User: What surface of Intracellular protease 1 does this 77-residue minibinder cover?

Target: MAGKIAILLDDGFEDLEFFYPYFRVQEDNFEPVVLGVEPKLAKGKNGLYFQITETLAKHKPEEFVGLYIPGGHAPDRLRRFDEVKEFVSAFYKLGRPIGTICHGPQVLISAKVVEGVTMTSVSAIKDDLENAGAIWVNQPVVVDKNIVSSRVPDDLPFNLPALLALLPK

Starting binder: MKIRLGDKLIEVDIEVDGEKVEDEVRKIAEELWKVYRKNNERLRSPQSILLMILHEHYPDYDLIVLSPNKFRLVKKQ

Backbone model:
């Protein structure tokens, strides 16, 4: 087992942006650990379900070699909770890789870890990122510091290899 | 159960209404694999393609993922 990767999740997640990383990291022998604010049967925006059984409250950021934040509507739900912001901020300070896509950077904005970072996202939150101090670029994948970001599900094949390349082997 | 998806063998537990239904699910997945892989060339994870097959083939069911190798189909209310 090469290590654990935390994946943040709540209702309204984009199905591909969650399930692709969830299975893909396992192919490289990482253990995906899905963390919510509470245990729940989370419904994806395209109709698939994931049973969340683990919570942020039961885990410390130091347990994870990587963090992944999928898009959809889930980031807007997650970003509101202090425990989510604190977990993400603390994880960022470890200097370990963070992968994100689409609306996922909303959580990073709320955790206040995007200032000076060159990154991308779905175009809908370009202004949000720029106002938070990020440098937004329109590319399928952007790697800066420990943050790997992408825009839409079609970018996942660029997003995950870039993240995995930063993880310990 | 073990399901052959192309040249990959995937070990997964799948339940339909609380019952393990190995033969039907295996046949469906193996029969439809080539079509779904072709239509999803960028997303080549075997389990991701299996989820798409199950989601489409069981439209009257909710497809619930419990772990990387455990899926549950529960009839919609």

Advisor: It covers a helical face bearing target Leu16, Phe19, Tyr22 and Phe23, and a neighbouring strand from Leu48 to Gln51. A binder helix lies against this largely hydrophobic patch, while binder Leu63 and Val65 pair with the target strand through backbone hydrogen bonds. All structures and binding effects here are computed, not measured.

User: The starting binder is our baseline. With its Leu43 to Pro, Pro46 to Met and Ser67 to Gly, is binding tightened or loosened?

Advisor: Greatly loosened, by the look of the prediction. Binder loop residue Leu43 originally rests on target Leu16, while the other two only graze the target. The variant has no reliable placement, perhaps because moving prolines and adding glycine alters the backbone's preferences.

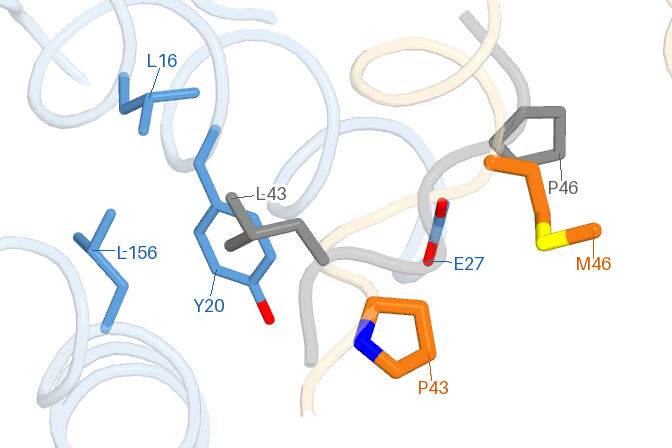
Leu43 to Pro and Pro46 to Met near target Leu16, Tyr20 and Glu27, with old side chains gray, new ones orange and target residues blue. Here and below, any dashes link polar atoms that lie close in one sampled model; the description keeps to bonds found in a majority of the models.

User: How would you classify the effect of Arg42 to Asn, Asp62 to Tyr and Phe71 to Met?

Advisor: Predicted binding is sharply decreased. Binder Asn42 gains a hydrogen bond to target Asp154, and position 62 still touches target Tyr49. However, Met71 on a binder strand hardly reaches target Phe23, so lost aromatic packing may outweigh the gain.

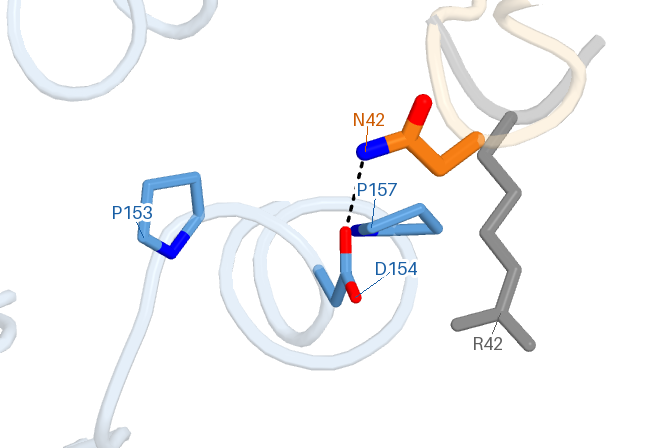
Arg42 to Asn beside target Pro153, Asp154 and Pro157.

User: In what direction, if any, would Arg42 to Ser, Leu51 to Ile and Val65 to Tyr move binding?

Advisor: Steeply downward, with no dependable complex predicted. In the baseline, binder Leu51 and Val65 both press against target Phe19. Tyrosine may be too large at 65, though its effect is not isolated.

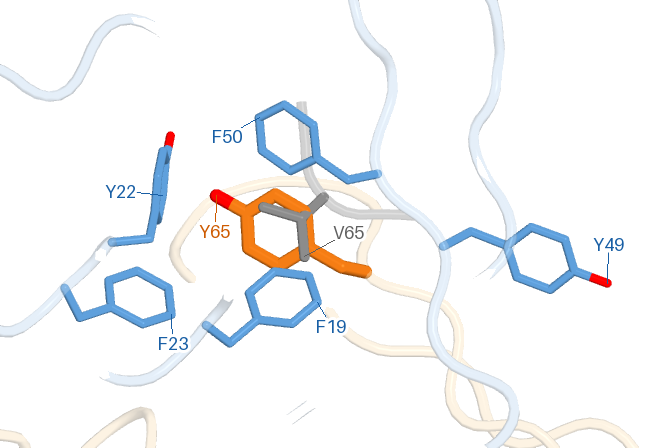
Val65 to Tyr among target Phe19, Tyr22, Phe23 and Phe50.

User: Would Ser48 to Phe, Val65 to Leu and Pro68 to Met make a stronger or weaker candidate?

Advisor: Neither; it is modelled as about equivalent. Binder Phe48 covers target Phe19, Tyr20 and Phe23, and the new leucine and methionine also reach Phe23. Binder Leu51 and Phe71 lose that ring, and Leu43 loses target Leu16, so gains and losses may cancel. The baseline stays.

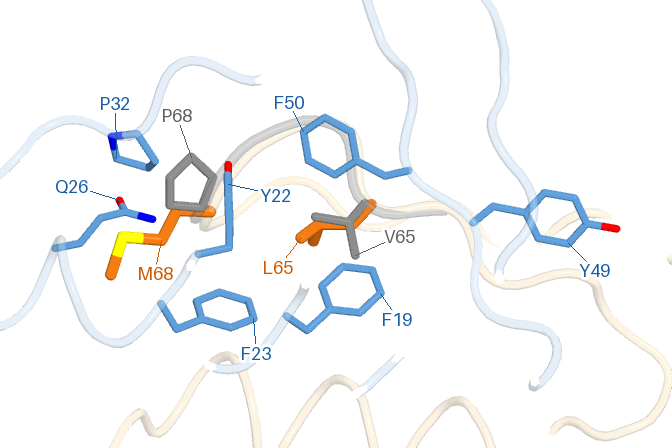
Val65 to Leu and Pro68 to Met near target Phe19, Tyr22, Phe23 and Gln26.

User: Might a variant with Asp62 to Asn, Ile64 to Thr and Pro68 to Arg bind more poorly?

Advisor: Yes, much poorer binding is expected, and its position is uncertain. Binder Ile64 normally lies across target Leu41 and Tyr49, and binder Pro68 against target Tyr22 and Gln26. More polar replacements may suit those surfaces less well.

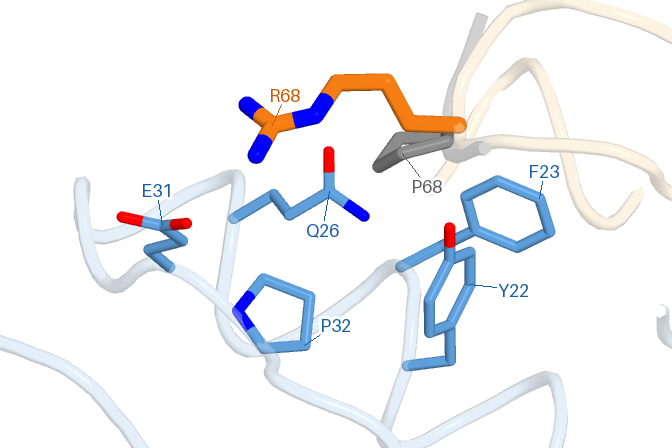
Pro68 to Arg near target Tyr22, Phe23 and Gln26.

User: Do Arg42 to Gln, Leu43 to Phe and Pro68 to Phe raise, lower or preserve binding?

Advisor: They lower it in the prediction. The glutamine meets target Pro157, binder Phe43 adds target Tyr20, and binder Phe68 reaches target Phe23. These added contacts do not explain the decline.

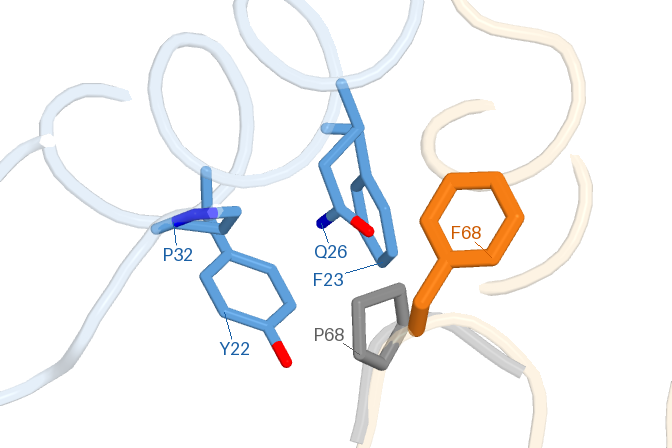
Pro68 to Phe beside target Tyr22, Phe23 and Gln26.

User: With Arg42 to His, His55 to Ser and Ile64 to Phe, is binding tightened or loosened?

Advisor: Much loosened, according to the model, which finds no convincing arrangement. Serine may be too short to replace the binder's helical His55 against target Leu48, and phenylalanine may fit poorly beside target Leu41 and Tyr49.

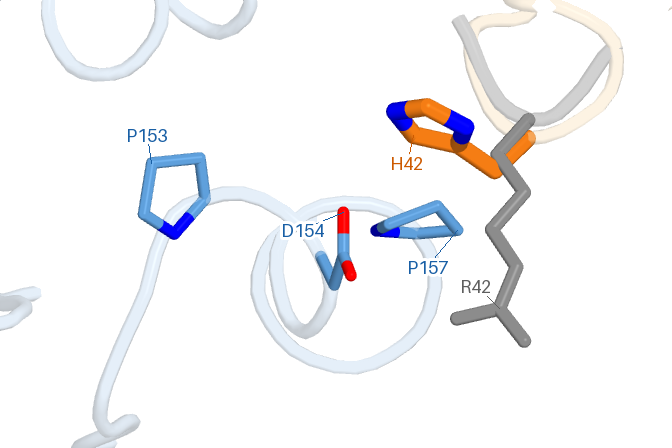
Arg42 to His near target Pro153, Asp154 and Pro157.

User: Is binding increased, decreased or unchanged by Leu43 to Phe, Val65 to Leu and Leu66 to Tyr?

Advisor: Greatly decreased, as computed, with no trustworthy contacts to inspect. Binder Val65 and Leu66 sit on the pairing strand by target Phe50 and Gln51, so enlarging both might disturb that pairing.

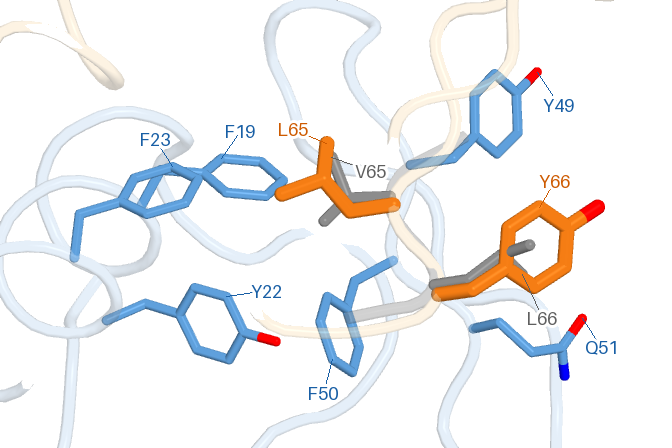
Val65 to Leu and Leu66 to Tyr near target Phe19, Phe50 and Gln51.

User: Which way, if any, would Ser48 to Ile and Tyr58 to Phe move binding?

Advisor: Upward, in the prediction, making this the new baseline. Serine on the binder helix only skims target Phe19, Tyr20 and Phe23, whereas isoleucine settles against them. Binder His55 also gains a hydrogen bond to the backbone of target Asn46. Hydrophobic filling is a plausible cause, though binder position 58, without lasting target contact, could contribute indirectly.

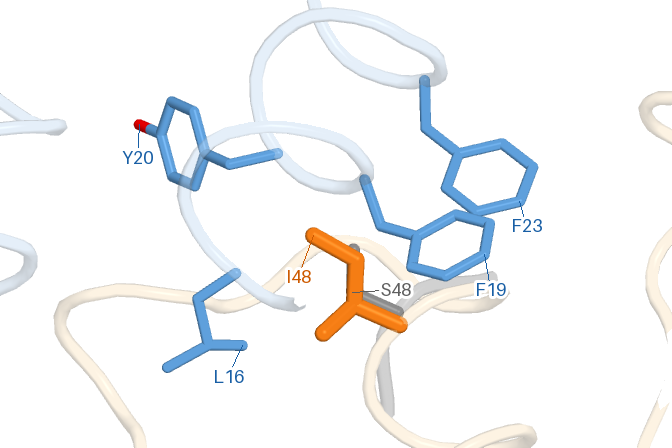
Ser48 to Ile among target Leu16, Phe19, Tyr20 and Phe23.

User: Would Leu51 to Tyr, Ile64 to His and Val65 to Leu give a stronger or weaker candidate?

Advisor: Far weaker, the prediction suggests. Binder Tyr51 hydrogen-bonds to target Asp15 but leaves target Phe23, as does binder Ile48. The histidine loses target Leu41, and position 65 loses its backbone bond to target Gln51. Both helix packing and strand pairing appear to suffer.

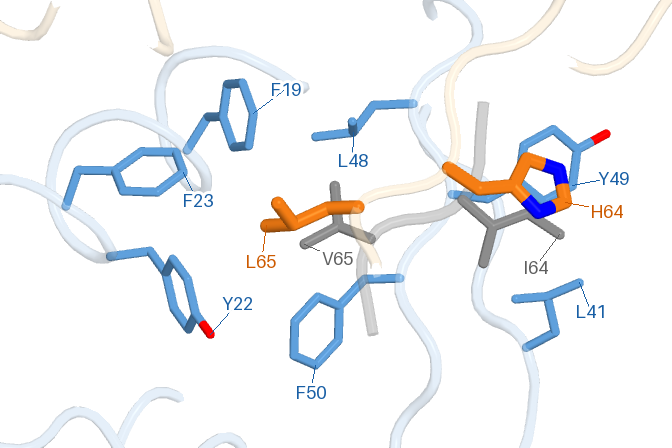
Val65 to Leu and Ile64 to His near target Phe19, Leu41, Tyr49 and Phe50.

User: Might Leu43 to Ile, Leu51 to Asp and Val65 to Leu give poorer binding?

Advisor: Yes, far poorer binding is expected, without a settled binding mode. Binder Leu51 lies against target Phe19 and Phe23, where burying a charge is probably costly. Reshaping binder Leu43 could also disturb its packing around target Leu16 and Tyr20.

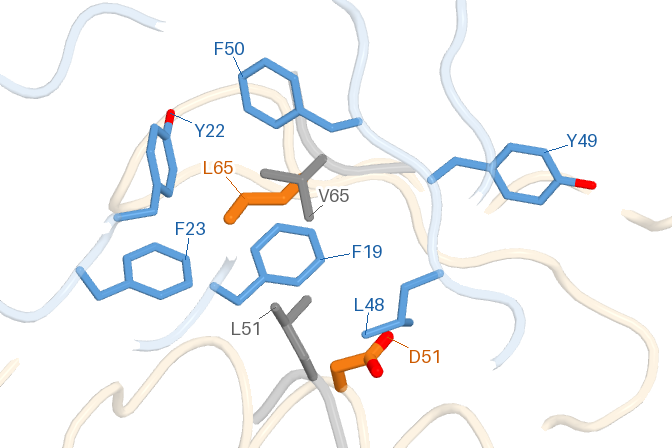
Val65 to Leu and Leu51 to Asp, laid onto the earlier design's pose, near target Phe19, Phe23 and Leu48.

User: Do Asp23 to Tyr, Arg44 to Lys and Lys70 to Leu raise, lower or preserve binding?

Advisor: They raise predicted binding, and all three join the baseline. None of these binder positions touches the target consistently before or after, so contacts leave the gain unexplained.

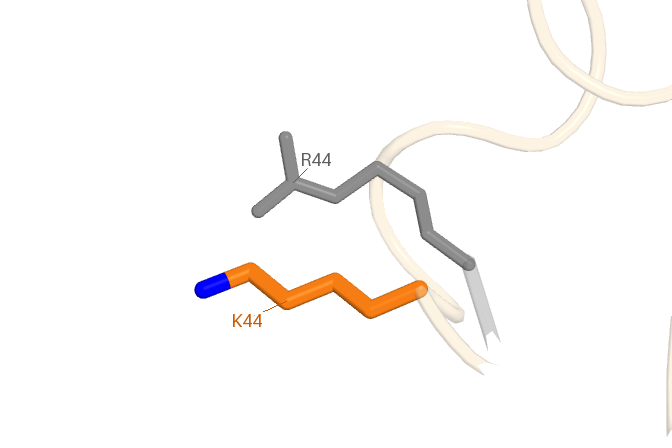
Arg44 to Lys, with no target residue close enough to draw.

User: With Arg42 to Val, Ile64 to Leu and Phe71 to Lys, is binding tightened or loosened?

Advisor: Loosened, going by the model. Binder position 42 trades a salt bridge with target Asp154 for hydrophobic packing, while Leu64 keeps the same partners. Binder Lys71 scarcely meets target Phe23, and binder Ile48 and Leu51 lose it too. Uncovering that ring may contribute.

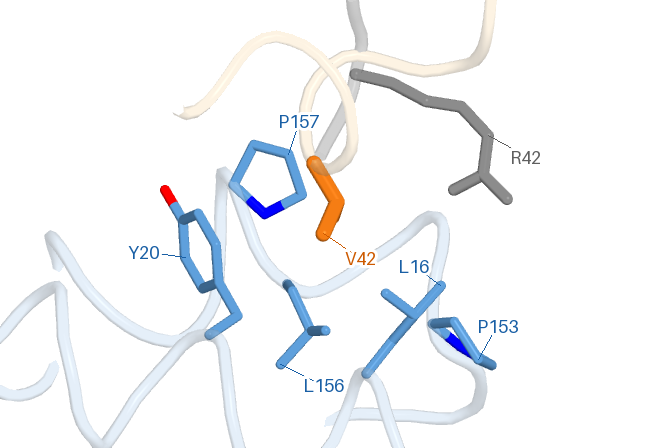
Arg42 to Val, with the old binder laid onto the new pose, near target Leu16, Tyr20, Leu156 and Pro157.

User: How would you classify Glu31 to Asp, Arg42 to Lys and Pro46 to Tyr?

Advisor: Computed binding is increased, and this variant becomes the baseline. Binder Asp31 and Tyr46 make no lasting target contact, the salt bridge to target Asp154 disappears, and binder Ile48 loses target Tyr20 and Phe23. However, binder Lys44 now leans on target Gln26 and Glu27, with a backbone hydrogen bond to the latter. The benefit may come from this shifted fit.

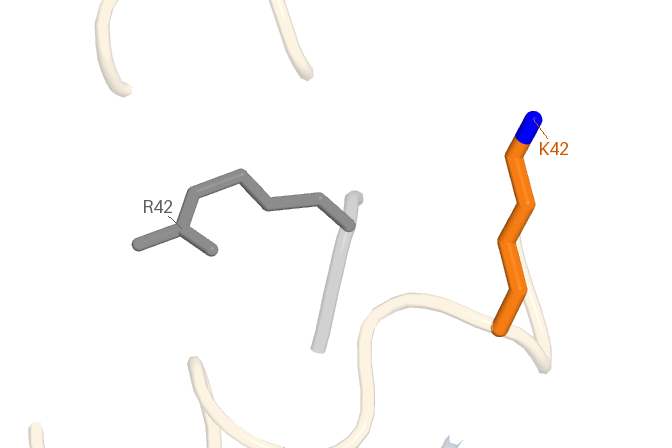
Arg42 to Lys, with the old binder laid onto the new pose and no target residue near enough to draw.

User: In what direction would Leu51 to Tyr, Leu63 to Lys and Val65 to Leu move binding?

Advisor: Far downward, with no credible docking predicted. The original binder residues cover target Phe19, Phe23, Leu48 and Phe50. Extra bulk and a charge probably disrupt this hydrophobic centre.

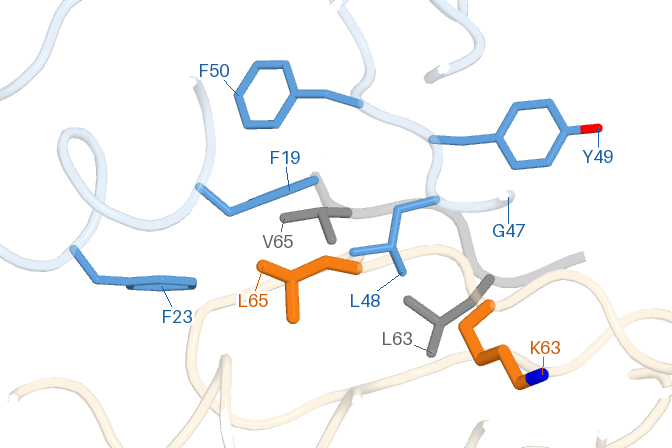
Val65 to Leu and Leu63 to Lys near target Phe19, Leu48, Tyr49 and Phe50.

User: Would Leu51 to Ile and Pro68 to Ser make a stronger or weaker candidate?

Advisor: Neither; predicted binding is similar, so the baseline stays. The isoleucine keeps target Phe23 and exchanges Phe19 for Leu48. In the binder loop, serine replaces packing on target Tyr22 and Gln26 with hydrogen bonds, apparently an even trade overall.

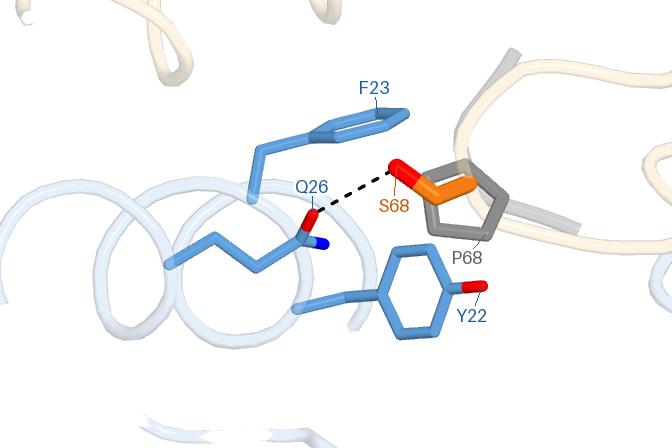
Pro68 to Ser beside target Tyr22, Phe23 and Gln26.

User: Might Lys42 to Asn, Met52 to Phe and Asp62 to Asn give poorer binding?

Advisor: Yes, poorer binding is expected. Phe52 on the binder helix gains target Asp15, Leu16 and Leu48, binder Asn62 retains target Tyr49, and Asn42 has no steady partner. But binder Lys44 loses its backbone bond to target Glu27 and approaches target Arg24, where charge repulsion may outweigh the new packing.

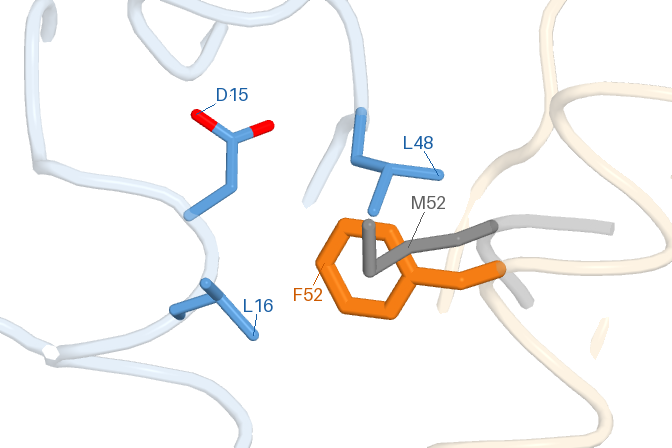
Met52 to Phe beside target Asp15, Leu16 and Leu48.

User: Which design is best overall, and what does this target want?

Advisor: The best carries the substitutions Asp23 to Tyr, Glu31 to Asp, Arg42 to Lys, Arg44 to Lys, Pro46 to Tyr, Ser48 to Ile, Tyr58 to Phe and Lys70 to Leu. It is predicted to bind far better than the start, with a confidently modelled interface.

Final binder: MKIRLGDKLIEVDIEVDGEKVEYEVRKIAEDLWKVYRKNNEKLKSYQIILLMILHEHFPDYDLIVLSPNLFRLVKKQ

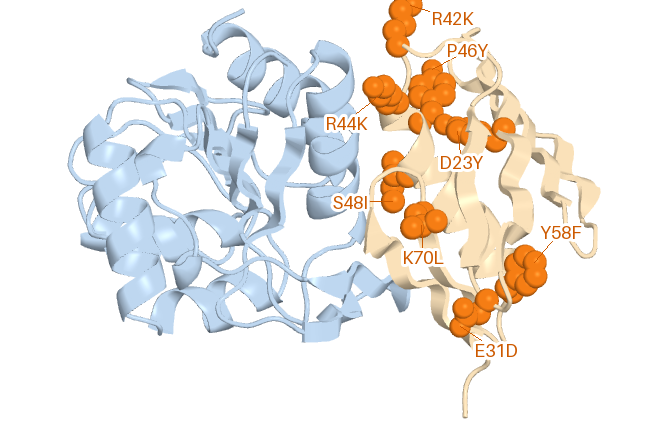
The final complex, with the target pale blue, the binder pale orange and side chains that differ from the start as orange spheres.

The predictions favor medium-sized aliphatic side chains at binder positions 48, 51 and 65, covering target Leu16, Phe19, Phe23 and Phe50. They also favor keeping binder Leu63, Ile64 and Val65 as a hydrophobic strand paired with target Tyr49 and Gln51, and binder His55 against target Leu48. At the rim, binder Lys44 and Ser45 hydrogen-bond to target Glu27, while binder position 68 accommodates proline, serine or methionine in the combinations seen.

Because substitutions come in groups, individual blame is an inference. Still, the predictions argue against charge at binder 51 or 63, tyrosine at 51 or 65, replacing Ile64 or Phe71, and bringing positive charge near target Arg24. They give little reason to add contacts at the expense of the central packing and strand pairing.